# A minibinder against a tRNA-binding domain-containing protein

The starting design was an 87-residue minibinder that laid its first and third helices against a tRNA-binding domain-containing protein.

Target sequence: MISFEDFSKVDIRAGYVEECTKVEGSVKLIRLIVDFGELGKKQILTALGEFFTPEQVQGLTALFVVNMTPRKLMGFESEGMIMGTEEDLPKILLAPEGVAPGTRII

Starting binder: QSLAERFARIMRKFMKDPEEIERAARKLGIDYKKALRKIEDFFIPLLEAYDEGGGSNEEAERLLEEYLDLFEKNPGAFLEMVARLSQ

In silico complex, binder last:
Amino acid sequence: MISFEDFSKVDIRAGYVEECTKVEGSVKLIRLIVDFGELGKKQILTALGEFFTPEQVQGLTALFVVNMTPRKLMGFESEGMIMGTEEDLPKILLAPEGVAPGTRII
Amino acid sequence: QSLAERFARIMRKFMKDPEEIERAARKLGIDYKKALRKIEDFFIPLLEAYDEGGGSNEEAERLLEEYLDLFEKNPGAFLEMVARLSQ
């Protein structure tokens, strides 16, 4: 069980995937440049590349955790985490239509 | 060249010329993409942990270099080792 205070520590935002490319030398990783409006742009890496092509992801407005401690994956800094379902064939969680990049989700 | 960059370069080499990995995967009864996934699943967490430690652990560095050497020089033997670890 968690409190609302605990939940509120996770910063979830809508983000527009401006760029998406495969990470050379990886079968799993794609590299995203995500526009979060006034929060600026962040580089985010995700293993969703084994399920989605860059063309399927670029241009989406999806949901992200933006206050993850940055970490290095294959020499690239990852500054957040894209949200998706935990299934054999995962699905990306999209922002509702009309939600602007940077909008906080509660 | 960092260890992560070296790993990426070796992976690109085998992705461009996949015959050795394909042959090794066939011997293990798994497809080529699954073989590469197993190799990546082995290296990425180790490289991430090494990088989080600031890259100053000489024993970890030497061990990672040995694994990279094996992977580069004998990908079949390396894949067999990794496949057993994931069982």

Binder helix 1 packed A4 and F7 against target M74, while its M11, R12 and M15 lined the target loop running from V23 to K28. Helix 3 met the same loop through L36, E40 and D41, and rested I44 on target M74. Salt bridges joined binder R37 to target E50 and binder E48 to target R71.

All structures and outcomes here were computed, and no affinity was measured. Each candidate made a few swaps in the working design, the best binder up to that point, and replaced it only if predicted to be better.

## The target's V23–K28 loop and R71–L73 strand

For F7→V/E40→I, the model expected binding to fall sharply. Binder E40 had hydrogen-bonded to target S26 and the backbone of V27, and binder F7 had leaned on target M74. Isoleucine has no side-chain oxygen for such bonds, and valine reaches less far than phenylalanine. The candidate could not be placed reliably on the target, so these explanations are inferences from the old contacts.

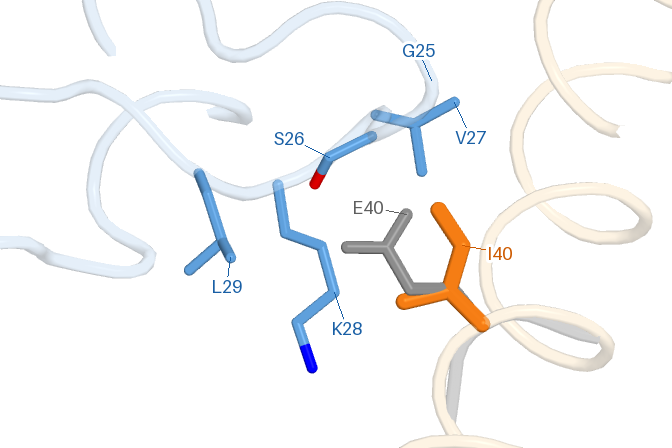
E40→I is overlaid on the earlier pose near target S26, V27 and K28, with the old side chain gray, the new one orange and target residues blue. Here and below, any dashes link polar atoms that lie close in one sampled model; the discussion ignores those that don't recur across predictions.

The E48→Q/D51→E variant lost predicted affinity. Binder E48 had paired with target R71 and packed against L73, whereas binder D51 had only grazed target K72. Glutamine keeps glutamate's size without its charge, making the salt bridge a plausible casualty, although no dependable pose showed this.

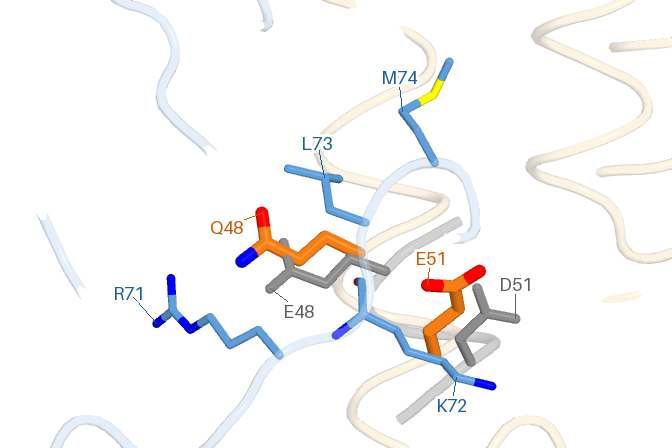
E48→Q/D51→E is shown beside target R71, K72, L73 and M74.

When K33→R/E40→W/E48→Y went into the binder, computed affinity fell steeply. Binder K33 had made no lasting contact, but the other swaps replaced well-partnered carboxylates with bulky, neutral rings. The binding mode became uncertain, perhaps because polar links to the target's loop and strand were disturbed together.

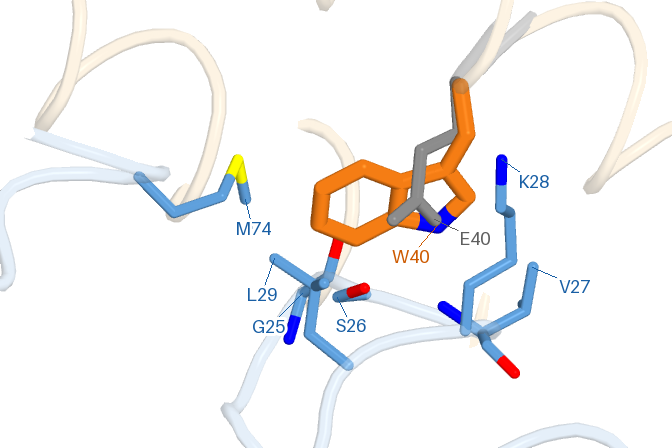
E40→W is laid onto the earlier pose near target S26, V27, K28 and M74.

Predicted binding, given L36→S/D41→E, dropped a long way. Binder L36 had covered target V27, a hydrophobic job for which small, polar serine is poorly suited. Binder D41 had formed a salt bridge with target K28, and glutamate kept the charge but lengthened its tether. With no firm pose, either swap could have been responsible.

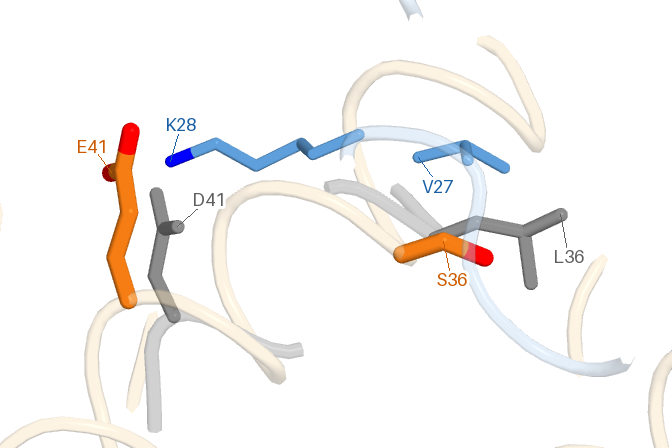
L36→S/D41→E appears with target V27 and K28.

According to the structural model, K33→N/D41→R/I44→P greatly decreased binding. Arginine put a positive charge where the binder had paired with target K28, itself positive. Proline removed the isoleucine resting on target M74 and, lacking a backbone amide hydrogen, may have distorted helix 3. The model settled on no clear arrangement.

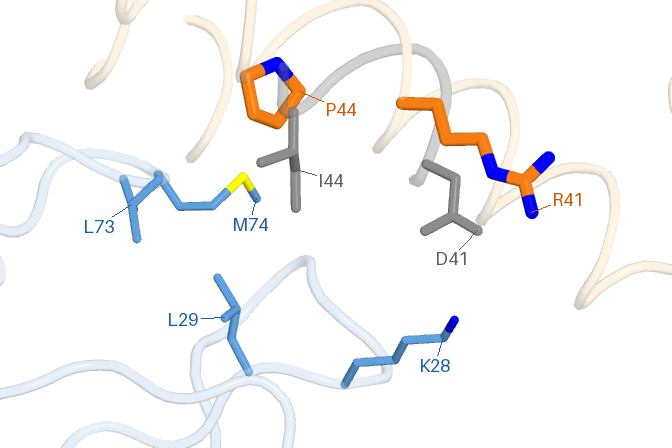
D41→R/I44→P is drawn with target K28, L29, L73 and M74.

For E40→D/I44→W/E48→Y, the model expected weaker binding. Aspartate shortened the acid that had reached target S26, tryptophan added bulk beside target M74, and tyrosine withdrew the charge facing target R71. Each was a possible cost, but the pose was too uncertain to interpret.

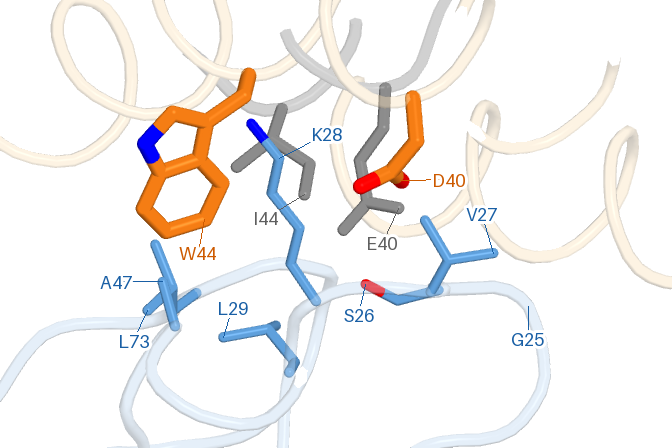
E40→D/I44→W is shown with target S26, V27, K28 and L73.

The M11→L/E48→K variant suffered a large loss of predicted affinity. Binder M11 had lain against target G25, where branched leucine might fit differently. The simpler suspect was lysine, which would be repelled by the target R71 that glutamate had attracted. No trustworthy complex emerged to check either idea.

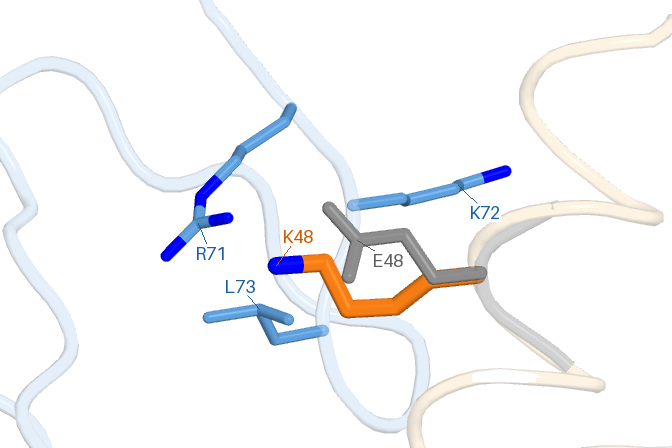
E48→K is superimposed on the earlier pose beside target R71, K72 and L73.

## Along binder helix 3

When K34→E/G53→A went into the binder, computed affinity held roughly steady. Neither position engaged the target consistently before or after, which probably explains why even a charge reversal was tolerated. Binder E48 picked up packing against target R71 without evident benefit, and the swaps were not kept.

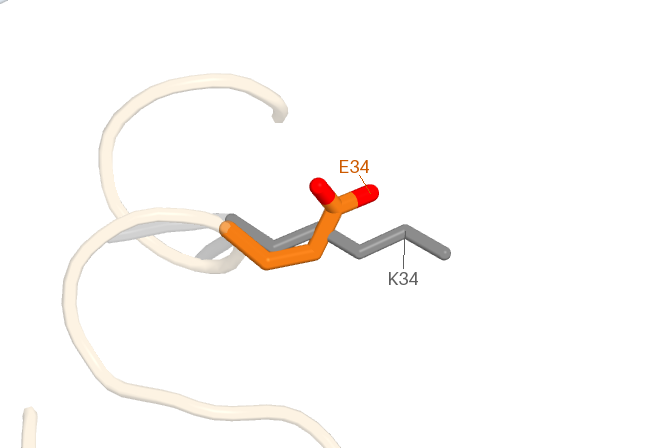
K34→E is shown with no target residue close enough to draw.

Modelled binding, given R37→K/E48→Y, dropped. Lysine preserved the positive charge that had faced target E50, though not arginine's broad hydrogen-bonding group. Tyrosine could not preserve the salt bridge to target R71. The candidate's placement was doubtful, but the result fitted the earlier losses involving binder E48.

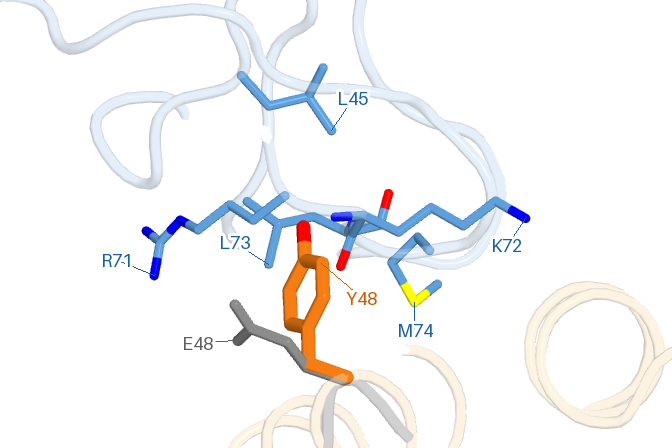
E48→Y is overlaid on the earlier pose near target R71, K72 and L73.

## The surface spanning target V23, S26 and M74

According to the structural model, A8→N/E40→D decreased binding severely. Binder A8 had just brushed target E24, G25 and M74, and asparagine may have been too polar for that spot. Aspartate at binder position 40 may have fallen short of target S26 and V27 despite retaining the charge. No convincing pose resulted, and the start remained the working design.

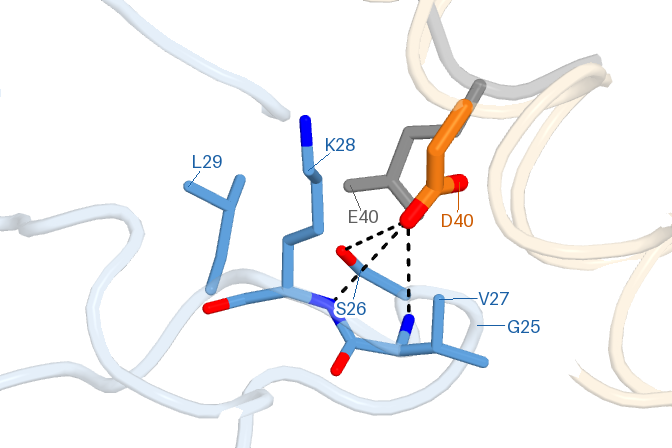
E40→D appears beside target G25, S26, V27 and K28.

For A8→L/D17→E/D51→E, the model expected binding to rise greatly. Where alanine had hardly reached, binder L8 packed against target V23, G25, S26 and M74. Binder E17, in a loop, made no steady contact, and binder E51 only skimmed target K72 through G75. Elsewhere, binder R12 gained a hydrogen bond to the backbone of target E24, and binder L47 settled against target M74.

Leucine probably filled an underused, partly hydrophobic space between the target's loops, though its contribution was not isolated. All three swaps entered the working design.

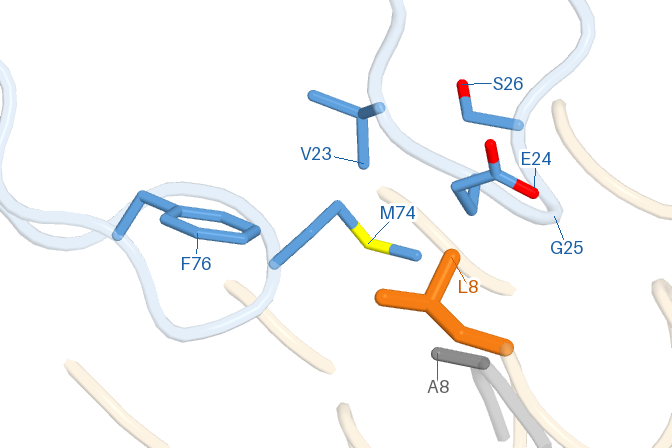
A8→L is shown among target V23, G25, S26 and M74.

The L8→R/E40→L variant lost much of the working design's predicted affinity. It put a charge where binder L8 had packed against target V23 and M74, and a hydrocarbon where binder E40 had hydrogen-bonded to target S26 and the backbone of V27 and K28. Both sites seemingly received unsuitable chemistry, and the model could not seat the binder with confidence.

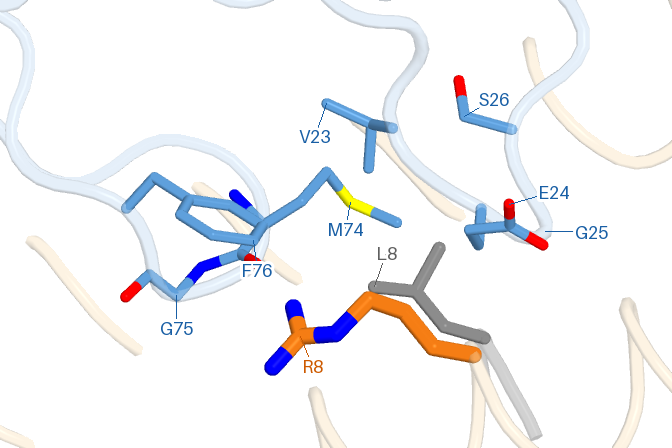
L8→R is laid onto the earlier pose near target V23, G25, S26 and M74.

## Around target K28 and E50

When E40→I/D41→H/E51→T went into the binder, computed affinity fell heavily. Isoleucine could not reproduce binder E40's hydrogen bonds, and histidine could not supply binder D41's negative charge to target K28. Those losses looked more serious than shortening binder E51, whose contact had been faint, but the new geometry was unresolved.

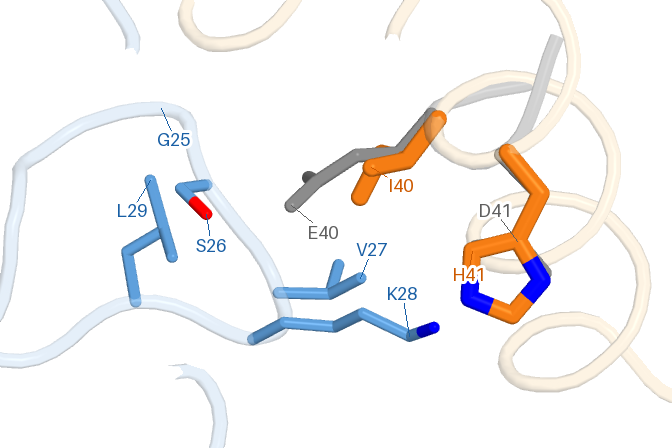
E40→I/D41→H is superimposed on the earlier pose beside target S26, V27 and K28.

Predicted binding, given M15→Q/R37→S, rose. Binder Q15 replaced methionine's packing on target G25 with a hydrogen bond to its backbone. Binder S37 traded the salt bridge with target E50 for hydrogen bonds to target K28 and E50. New packing also appeared between binder M11, D41 and E51 and target V27, K28 and L73, respectively.

Neutral polar groups may have allowed a closer fit along this edge. Both swaps were carried into the working design.

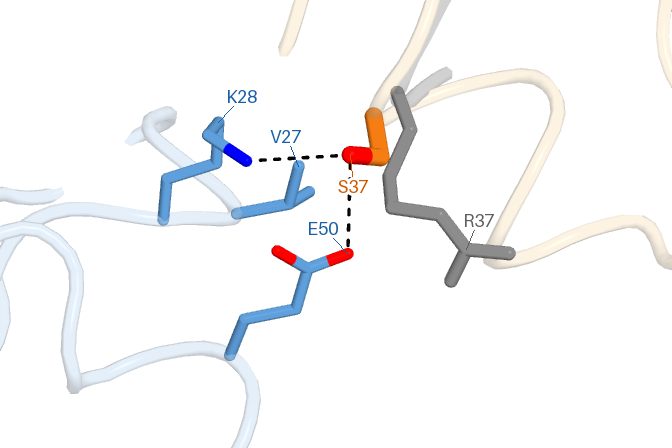
R37→S is drawn with target V27, K28 and E50.

According to the structural model, R12→A/S37→R/I44→M left binding about the same. Binder A12 gave up the hydrogen bond to target E24, binder R37 restored the salt bridge to target E50, and binder M44 met target M74, whereas isoleucine had by then lain against target K28 and L73. Binder E51 also gained packing on target M74, while binder M11 and D41 lost theirs on target V27 and K28. Gains and losses may have cancelled, and the working design stayed unchanged.

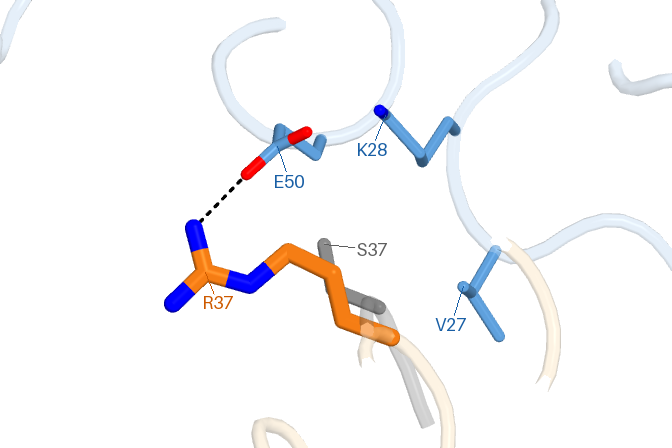
S37→R appears beside target V27, K28 and E50.

## Target M74 and its surroundings

For L8→M/L36→M, the model expected binding to fall. Binder M36 still covered target V27, but binder M8 packed only against target M74, no longer against V23, G25 or S26. Binder A4 also lost its packing on target M74. This suggested that leucine's branched shape mattered at position 8, beyond hydrophobicity alone.

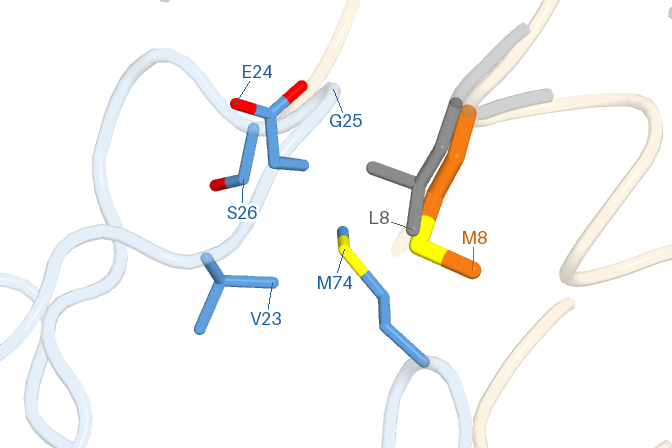
L8→M is shown among target V23, G25, S26 and M74.

The R12→Y/E51→K/E52→N variant lost predicted affinity. Binder Y12 still touched target E24 but lacked arginine's hydrogen bond to its backbone. In the working design, binder E51 had come to hydrogen-bond with the backbone of target L73 and G75, whereas lysine merely lay against target K72. Binder N52 lost only glancing contact with target R71 and K72. The missing backbone bonds were a likely cost, since lysine's ammonium group cannot accept hydrogen bonds as a carboxylate does.

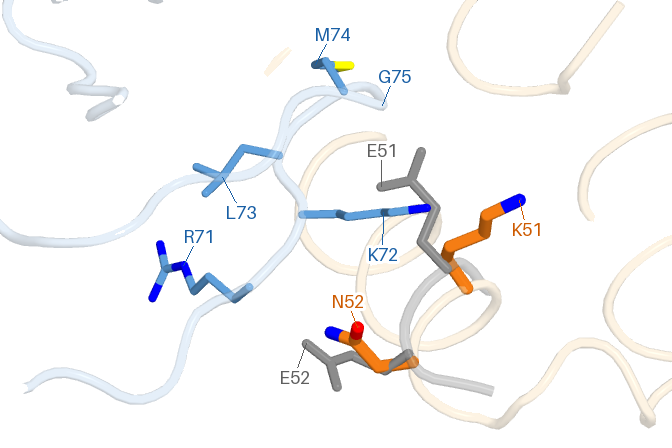
E51→K/E52→N is drawn with target R71 through G75.

When F7→M/E40→L went into the binder, computed affinity plunged. Methionine replaced the ring against target M74 with a flexible chain, and leucine removed the carboxylate bonded to target S26 and V27. Although no reliable pose was found, the loss agreed with every other candidate that had altered binder E40.

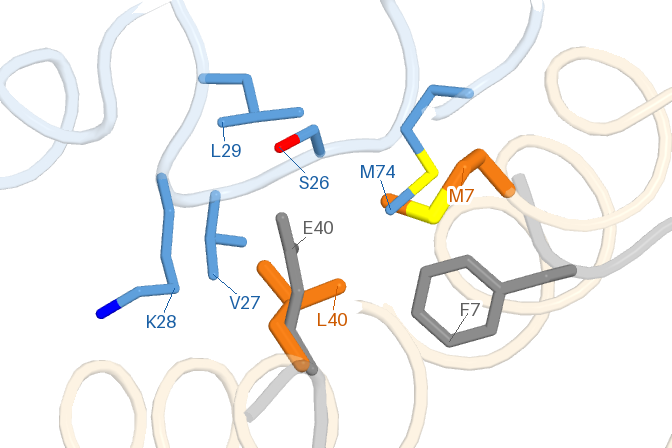
F7→M/E40→L is overlaid on the earlier pose near target S26, V27, K28 and M74.

Modelled binding, given A4→I/E48→L, dropped sharply. Isoleucine may have crowded the spot where binder A4 had fitted against target M74. Leucine might still have packed on target L73 but offered no charge to target R71. The complex was too ill-defined to distinguish these explanations.

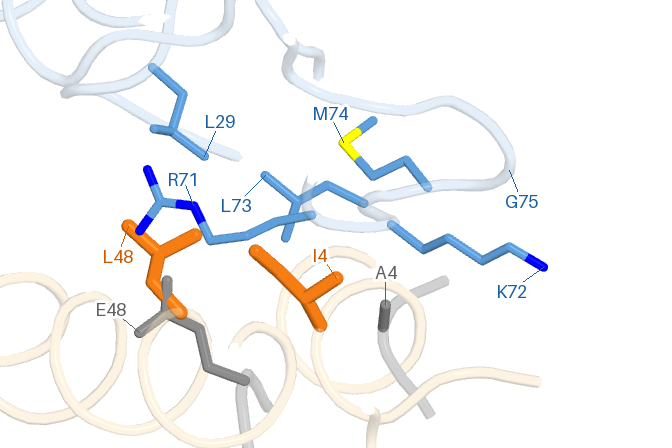
A4→I/E48→L appears with target R71, L73 and M74.

## The whole interface

The best design overall carried A8→L/M15→Q/D17→E/R37→S/D51→E. It was predicted to bind far better than the start, with a confidently modelled interface.

Final binder: QSLAERFLRIMRKFQKEPEEIERAARKLGIDYKKALSKIEDFFIPLLEAYEEGGGSNEEAERLLEEYLDLFEKNPGAFLEMVARLSQ

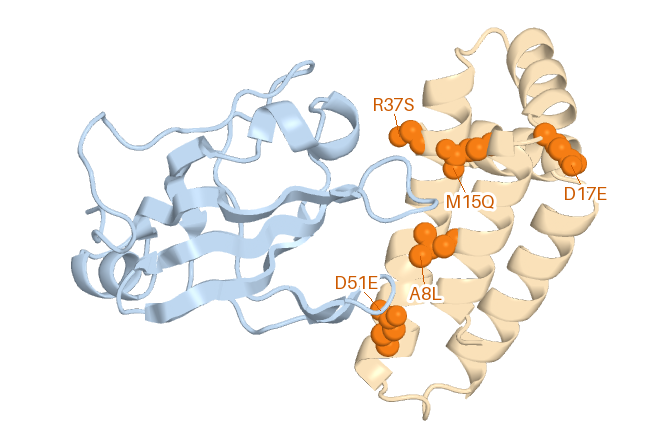
The whole final complex is shown with the target pale blue, the binder pale orange and side chains that differ from the start as orange spheres.

The predictions favored hydrophobic cover for target M74, supplied by binder A4, F7, L8 and L47. Leucine at position 8 appeared especially well suited because it also reached target V23, G25 and S26. Binder M11 and L36 covered target V27, and binder I44 lay against target K28 and L73.

Around that packing, they favored acids on helix 3: binder E40 for target S26 and the V27 backbone, binder D41 for target K28, binder E48 for target R71, and binder E51 for the backbone of target L73 and G75. Neutral hydrogen-bonding side chains at binder positions 15 and 37 helped as a pair. Binder positions 12, 37 and 44 tolerated one joint change, as did the non-contacting positions 34 and 53.

Because swaps always came in groups, individual preferences remain inferences. The predictions argued most consistently against replacing binder E40, even with aspartate, or removing the negative charge of binder E48. They also disfavored candidates with a polar or charged residue at binder position 8, a proline within helix 3, or a positive charge in place of an acid facing target K28, R71 or K72.